The starting design is a nanobody that sits against dihydroorotate dehydrogenase from Candidatus Pelagibacterales, using all three CDR loops and part of its framework. Every structure and ranking here comes from computer prediction, with nothing measured at the bench.

The target sequence, possibly one domain of the enzyme, is: MNFDFVYKICTKSEWSEAKQNNVFKGTALDLKDGYIHFSDKDQVKQTLNKFYINQTNLIILKVDALKLKNLVWEQSTDGNMFPHLYSDLDLDFVVKEYMIDLKDDGKHNLPDEL

The starting nanobody, numbered sequentially rather than by an antibody scheme, is: EVQLVESGGGLVQAGGSLRLSCAASGFTSNEYLAYWYRQAPGKEREWVAAISDTGRTGYADSVKGRFTISRDNSKNTVYLQMNSLKPEDTAVYYCNVVVKSSSGRIYSYWGQGTQVTVSS

Modelled complex:
């Protein structure tokens, strides 16, 4: 099951706002780029280290990829393909939440199984 | 070299059926995600259906109940069975396959498309 789920990194406050509004419209970067940035399971650590170093109050959302309309795998600057969602995220498709903590080296503790 | 070749398109009357095929070559893994997309003239490319390596499927609301995505791993081929076709289904249909290499790098491949035209 390499592709059944995709993962969204955001702040706890962004997620709290999404729950209050009953829709996740994306982070500030997502809104600027015009799509919601997701990661494959094996890309989550890379994304945290590249874009979220030293940041606290983060959450990872596990999302059922087979329910996402307009999910497109597109090339990033390193040539690797990342899942991009060209719509809002329906909260019903979020299957799990992972609260993650900052380590002493500025990186994050990931759960044993995503 | 990975190649995807779509086939099975054509002209059909409304209410008719077509089966599209997407034959993949150049990789041997069954661990891939496959999609069908379509693009009508003057419109953006639209997601139609997806199938995972475990056989889980997803469909756009506009085709749910009429279209069925499937795969035959022995032939390395993905299918789209299209029933009860409507003029608004007229588009070029594209196969997209997403694979993960042993190094964890993700690749996305697209076919060149097959035309489906539904006359009223």
């Amino acid at each position: 099951m390499n592709f059944d789920f995709v993962y969204k990194i955001c702040t706890k406050s962004e997620w709290s706002e999404a729950k209050q509004n009953n829709v996740f419209k994306g982070t500030a970067l997502d809104l600027k780029d015009g799509y919601i940035h997701f990661s494959d399971k094996d890309q989550v650590k890379q994304t945290l280290n590249k874009f979220y170093i030293n940041q606290t109050n983060l959450i990872i959302l596990k999302v059922d990829a087979l329910k996402l309309k307009n999910l497109v795998w597109e090339q990033s600057t390193d040539g690797n393909m990342f899942p991009h969602l060209y719509s809002d995220l329906d909260l019903d498709f979020v299957v799990k939440e992972y609260m993650i903590d900052l380590k002493d080296d500025g990186k994050h503790n990931l759960p044993d199984e995503l | 070299e990975v190649q995807l070749v779509e086939s099975g398109g054509g002209l059909v009357q409304a209410g008719g059926s077509l089966r599209l095929s997407c034959a993949a070559s150049g990789f041997t893994s069954n661990e891939y995600l496959a999609y069908w997309y379509r693009q009508a003239p003057g419109k953006e490319r639209e997601w139609v259906a997806a199938i995972s390596d475990t056989g889980r499927t997803g469909y756009a609301d506009s085709v749910k109940g009429r279209f069925t995505i499937s795969r035959d791993n022995s032939k390395n081929t993905v299918y789209l069975q299209m029933n009860s076709l409507k003029p608004e289904d007229t588009a070029v249909y594209y196969c997209n396959v997403v694979v993960k290499s042993s190094s964890g790098r993700i690749y996305s491949y697209w076919g060149q498309g097959t035309q489906v035209t539904v006359s009223s």

The binder's L33, Y35, V98 and I106 gather around the target's aromatic F3 and W73. CDR2 lies by the target's D4, D64 and L66, while CDR3 reaches its D40, D42 and the stretch from D78 to M81. Each round changes the binder, starting from the baseline, the best design so far.

What does Y35R/R56Y/S108D do, when Y35 hydrogen-bonds to the target's W73, R56 forms salt bridges with its D4 and D64, and S108 rests on its M81? The design ranks far lower, and no reliable placement emerges. Losing a ring and salt bridges while putting an acid beside methionine could all contribute.

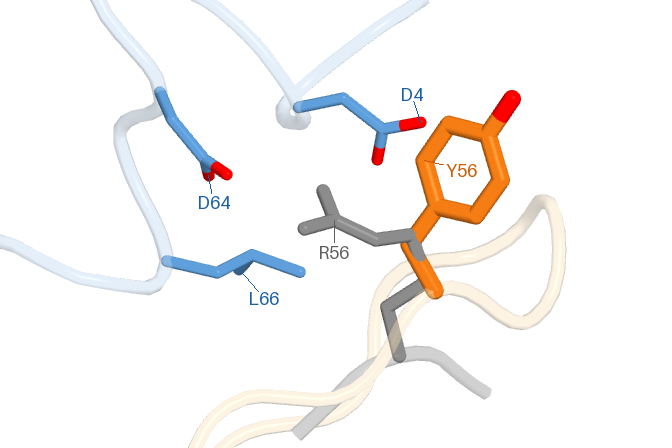
R56Y near the target's D4, D64 and L66, with the old side chain gray, the new one orange and target residues blue. Dashes in these pictures mark polar contacts in a single prediction; the text goes by what most predictions agree on, which may be fewer bonds.

How does L33F/Y35W/Y107K fare, given that L33 touches the target's F3 and W73, Y35 bonds to W73, and Y107 grazes M81? It ranks lower. F33 exchanges the target's W73 for L66, W35 only brushes its L71, and K107 stays marginal. The larger rings probably fit poorly beside that tryptophan.

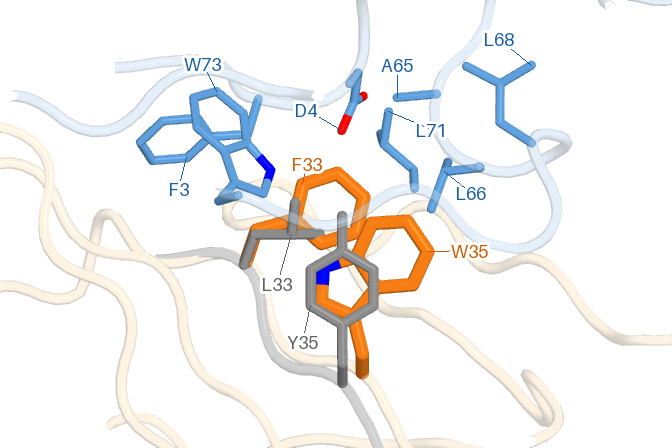
L33F and Y35W near the target's F3, L66, L71 and W73.

What follows from Y32L/L33Y/I51F, which replaces L33 on the target's F3 and W73, along with residues that skim its F3 and L66? This ranks lower. Y33 meets the target's F3 and L66, as phenylalanine did, while L32 and F51 make no lasting contact. A ring may be unsuitable at 33, though it has not been tested alone.

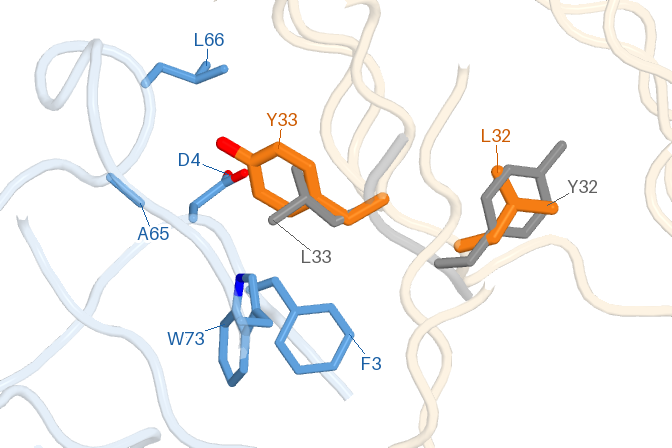
L33Y and Y32L near the target's F3, L66 and W73.

In Y35L/G58P/I106F, Y35 leaves the target's W73, G58 its faint contact with L66, and I106 its seat among D40, W73 and M81. Where does this land? It ranks lower. F106 adds the target's F3 and Q43, and P58 leans on its L66, but L35 falls out of contact. The added packing may not repay the loss of the tyrosine.

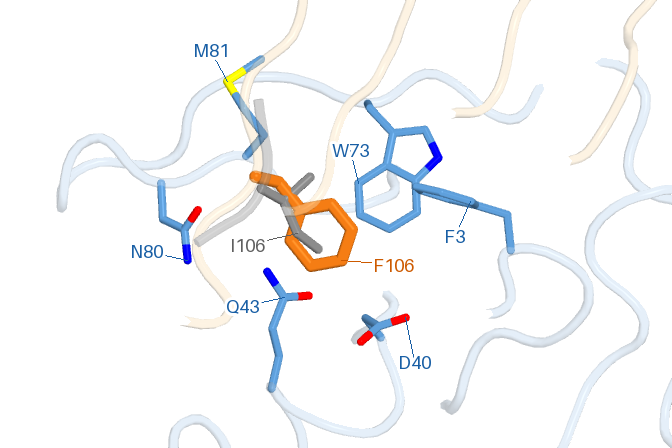
I106F among the target's F3, D40, Q43, W73, N80 and M81.

S52 hydrogen-bonds to the target's acidic D4, so what happens with S52R? The design ranks far lower and cannot be placed with confidence. Although the charges are complementary, arginine is probably too long for a site that serine already spans.

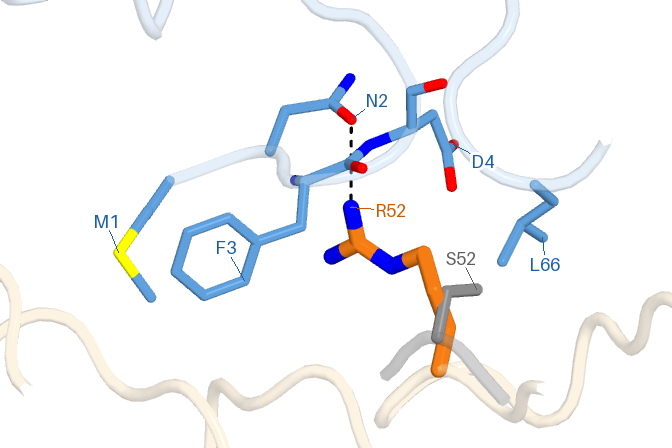
S52R near the target's N-terminal residues M1 to D4 and its L66.

What about L33M/T54V/V98Y, where L33 and V98 both touch the target's F3 and W73, and T54 touches its M1? It ranks lower. V54 and Y98 keep their partners, and M33 shifts from the target's W73 to L66. The binder's unchanged Y35 also loses W73, which suggests crowding around that ring.

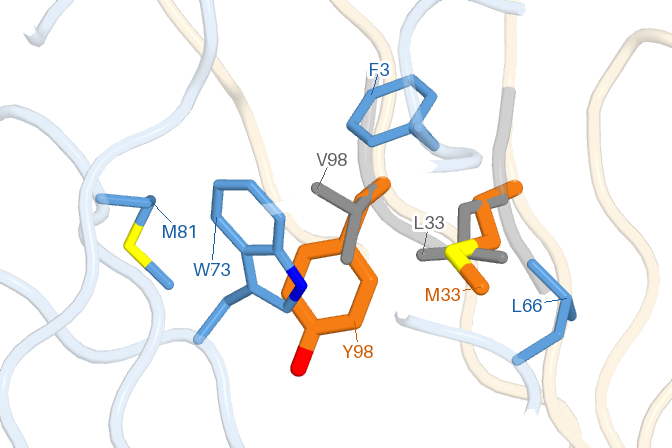
L33M and V98Y near the target's F3, L66, W73 and M81.

What does V98P alone do to a position that touches the target's F3 and W73? This too ranks lower. Proline keeps both partners, but the binder's L33, S52 and K100 lose contacts with the target's W73, D4 and F3, respectively. Its constrained backbone may displace the neighbours.

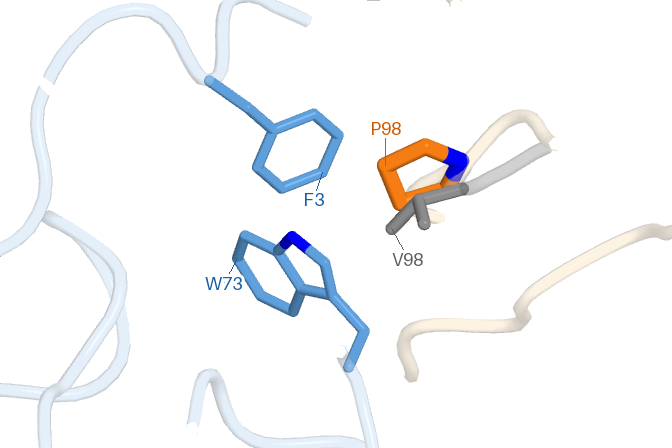
V98P beside the target's F3 and W73.

K100 lies against the target's F3 and forms salt bridges with its D40 and D42. How does K100W compare? It ranks lower. Tryptophan keeps the F3 contact but cannot pair with the acids. Lysine likely suits this spot because it offers both a greasy stem and a charged tip.

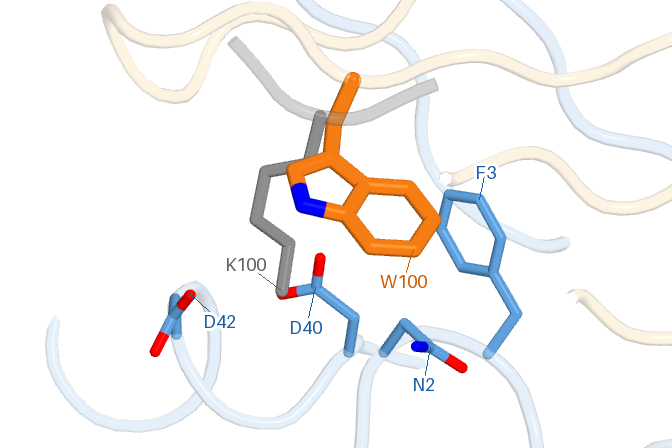
K100W near the target's N2, F3, D40 and D42.

What comes of S52N/T57Q/G58N, when S52 bonds to the target's D4 and the other two only graze its L66? The design ranks higher and becomes the baseline. N52 keeps the D4 bond and adds packing against L66, N58 touches L66 and hydrogen-bonds to its backbone, and Q57 remains peripheral. Compact amides seem to suit this surface, though the credit cannot be divided.

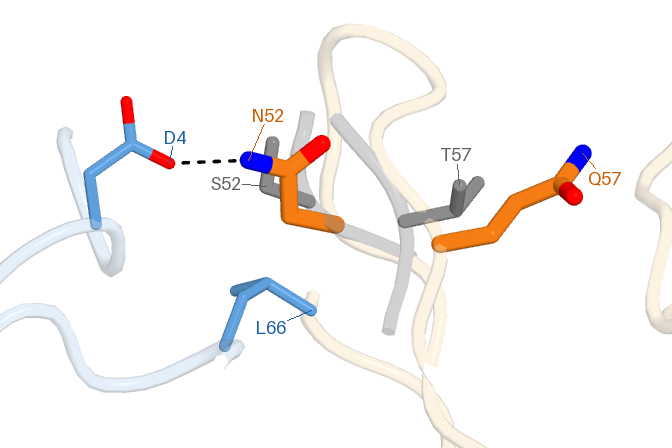
S52N and T57Q near the target's D4 and L66.

In this baseline, L33 touches the target's F3, V98 its F3 and W73, and R105 its N80 and the backbone of G79. What does L33I/V98L/R105Y bring? It ranks higher, and all three changes are carried forward. Each new residue keeps the same partners, while the binder's N58 trades packing on the target's L66 for K69 and gains a bond to the backbone of K67. A subtly better fit is plausible, but no single change can be credited.

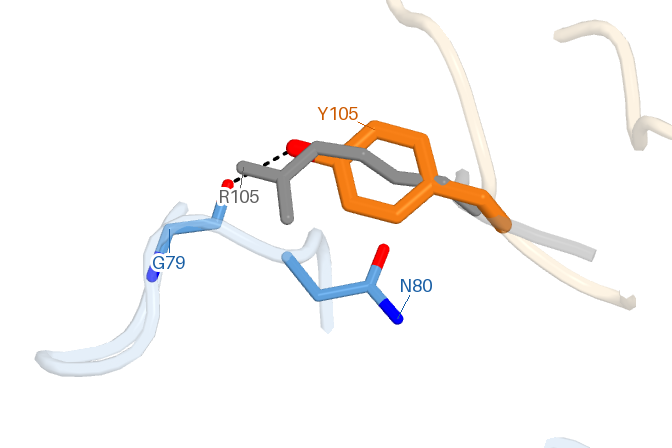
R105Y beside the target's G79 and N80.

How does R56N/Q57N/N58Q fare, with R56 paired to the target's D64, Q57 skimming its L66, and N58 bonded to the backbone of L66 and K67? It ranks far lower. N56 loses the salt bridge, Q58 touches L66 without the backbone bonds, and N57 stays marginal. The binder's Y35 also leaves the target's W73. Charge and reach in CDR2 both probably matter.

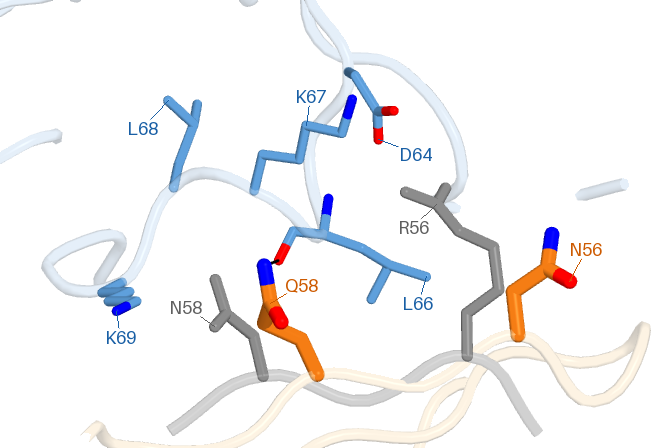
N58Q and R56N near the target's D64 and L66 to K69.

Y105 hydrogen-bonds to the backbone of the target's G79 and rests on its N80. What happens when Y105F removes the hydroxyl? The design ranks higher, making this the baseline. F105 lies against both residues without the bond. The ring apparently does the useful work, and a hydroxyl may cost as much to strip of water as its bond returns.

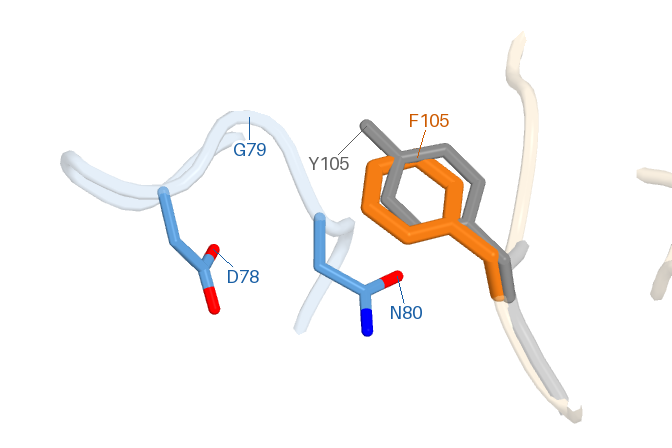
Y105F near the target's D78, G79 and N80.

What is the effect of E31N/Y35G/K100P, where E31 brushes the target's N2, Y35 holds its W73, and K100 meets its N2, F3, D40 and D42? The result ranks far lower, with no dependable binding position predicted. Removing the tyrosine ring and the lysine's salt bridges together is the likely cause.

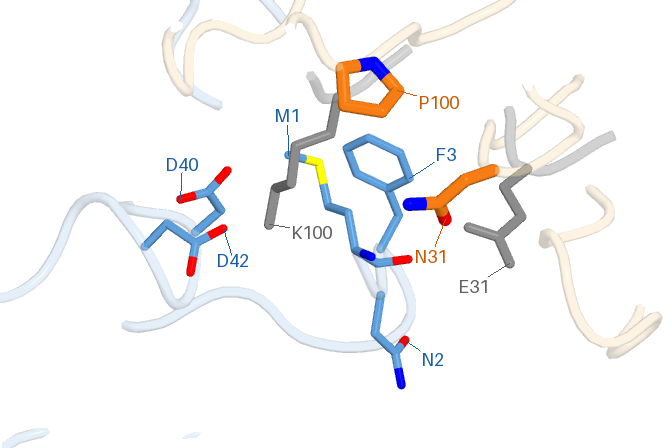
K100P and E31N near the target's N2, F3, D40 and D42.

R56 pairs with the target's D64 and lies along its L66. Where does R56S leave the design? It ranks far lower. Serine hardly reaches L66 and makes no salt bridge, and the binder's N58 loses the target's K69. This isolated change suggests that arginine's length and charge are needed, consistent with the earlier tyrosine and asparagine variants.

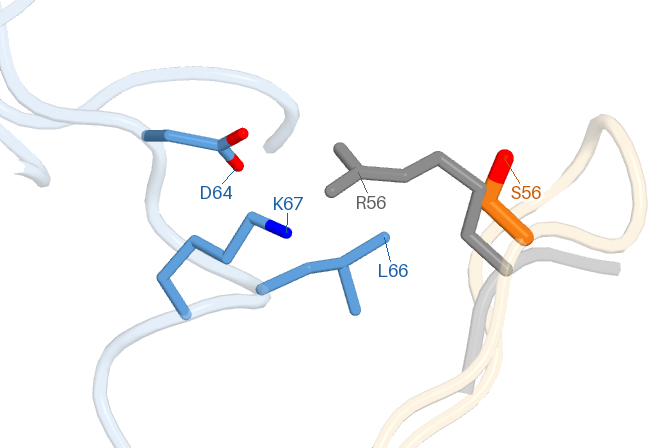
R56S near the target's D64, L66 and K67.

What of N58V/Y59Q/V99L, given N58's bonds to the backbone of the target's L66 and K67, and the faint contacts of Y59 with its K69 and V99 with its F3? It ranks far lower. V58 touches K69, but its side chain cannot hydrogen-bond, and Q59 and L99 make no persistent contact. The missing backbone bonds are a plausible cause, though the other changes may affect loop shape.

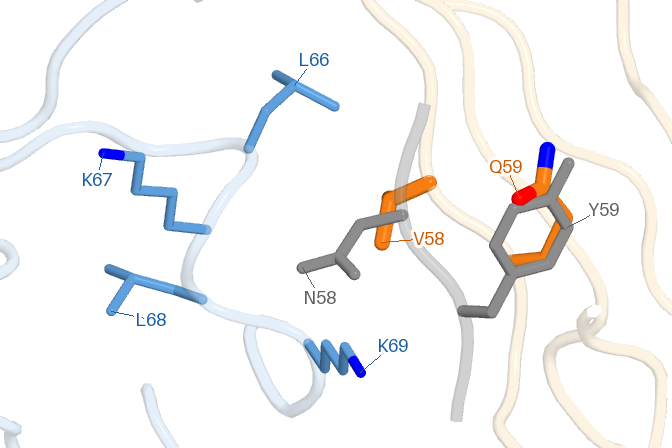
N58V and Y59Q near the target's L66 to K69.

How does Y35F/L98M/I106S compare, when all three old residues touch the target's W73 and I106 also meets its F3, D40, N80 and M81? The design ranks far lower. F35 loses the hydrogen bond and hardly touches W73, while S106 keeps only M81 and the backbone bond to N80. M98 adds the target's M81, but this apparently cannot make up for the thinner packing.

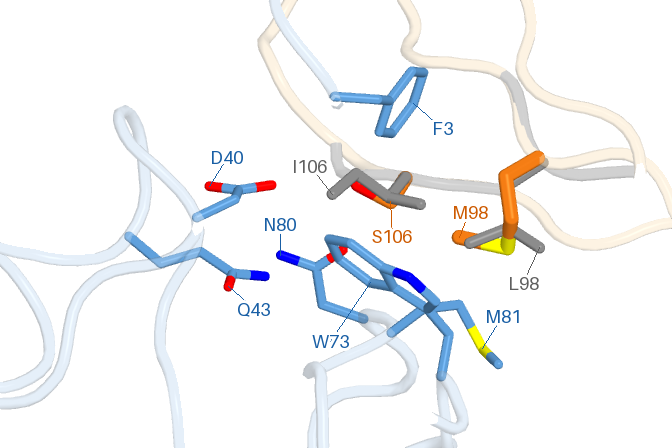
I106S and L98M near the target's F3, D40, W73, N80 and M81.

What does I106V do, trimming one carbon from a side chain set among the target's F3, D40, W73 and M81? It ranks far lower. Valine keeps its other partners but loses D40, and the binder's Y35 loses both its bond and its packing with W73. Isoleucine's exact shape may help seat the surrounding interface.

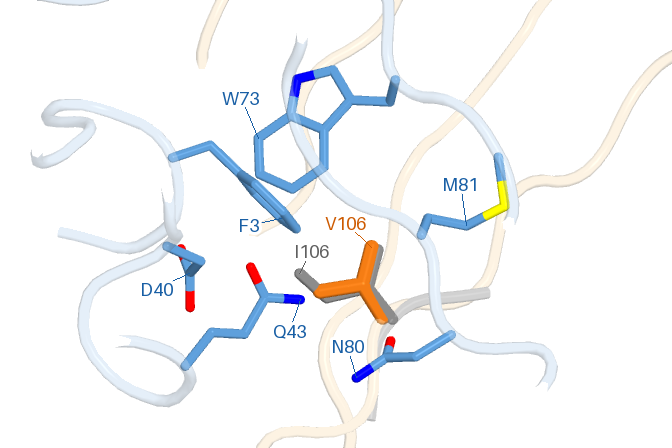
I106V near the target's F3, D40, W73, N80 and M81.

D53 bonds to the backbone of the target's M1 and sits near its like-charged D4, while E31 and Y107 graze its N2 and M81. What results from E31L/D53N/Y107F? It ranks far lower, and the predicted placement becomes unreliable. Any relief of charge repulsion does not show in the ranking, and the contacts do not explain so large a drop.

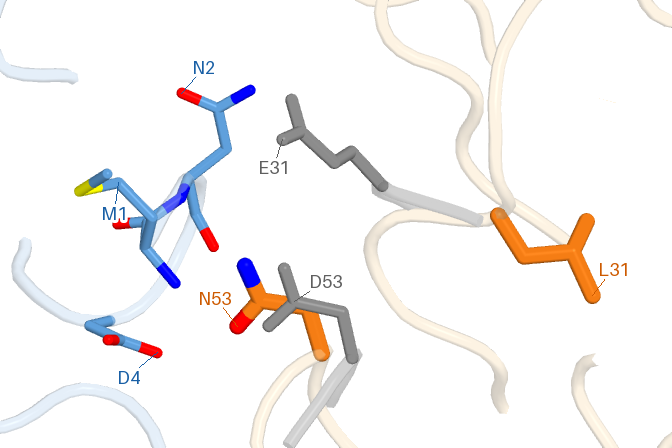
D53N and E31L near the target's M1, N2 and D4, with the variant laid onto the earlier design's pose.

The best design overall is the baseline set by Y105F, which carries L33I/S52N/T57Q/G58N/V98L/R105F relative to the start. It ranks far higher than the starting design, and its interface is predicted with confidence.

Its sequence is: EVQLVESGGGLVQAGGSLRLSCAASGFTSNEYIAYWYRQAPGKEREWVAAINDTGRQNYADSVKGRFTISRDNSKNTVYLQMNSLKPEDTAVYYCNVLVKSSSGFIYSYWGQGTQVTVSS

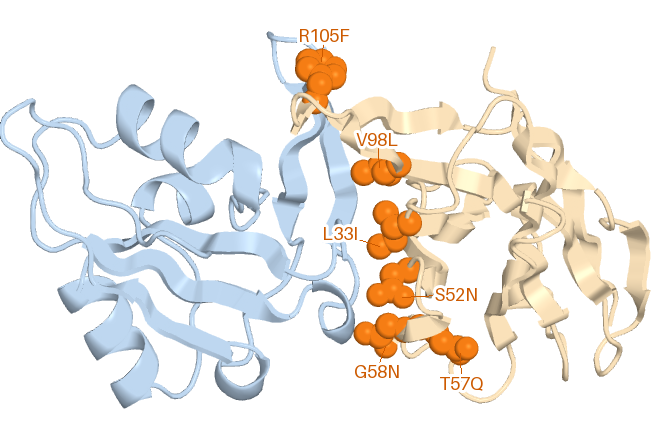
The whole final complex, with the target pale blue, the binder pale orange and side chains that differ from the start as orange spheres.

The predictions favor a closely fitted hydrophobic cluster around the target's F3 and W73, made of the binder's I33, L98 and I106, with Y35 supplying a ring and a hydrogen bond. Around it, they favor long positive side chains facing the target's acids: R56 for D64, and K100 for D40 and D42. Short amides suit binder positions 52 and 58, which bond to the target's D4 and its L66 and K67 backbone, and a plain phenyl ring at 105 suits its G79 and N80.

The same predictions argue against arginine at 52, proline at 98, shortening 106, or giving up the charge at 56 or 100. Designs that replace Y35 or put rings at 33 or 98 also rank lower, though those changes always came with others.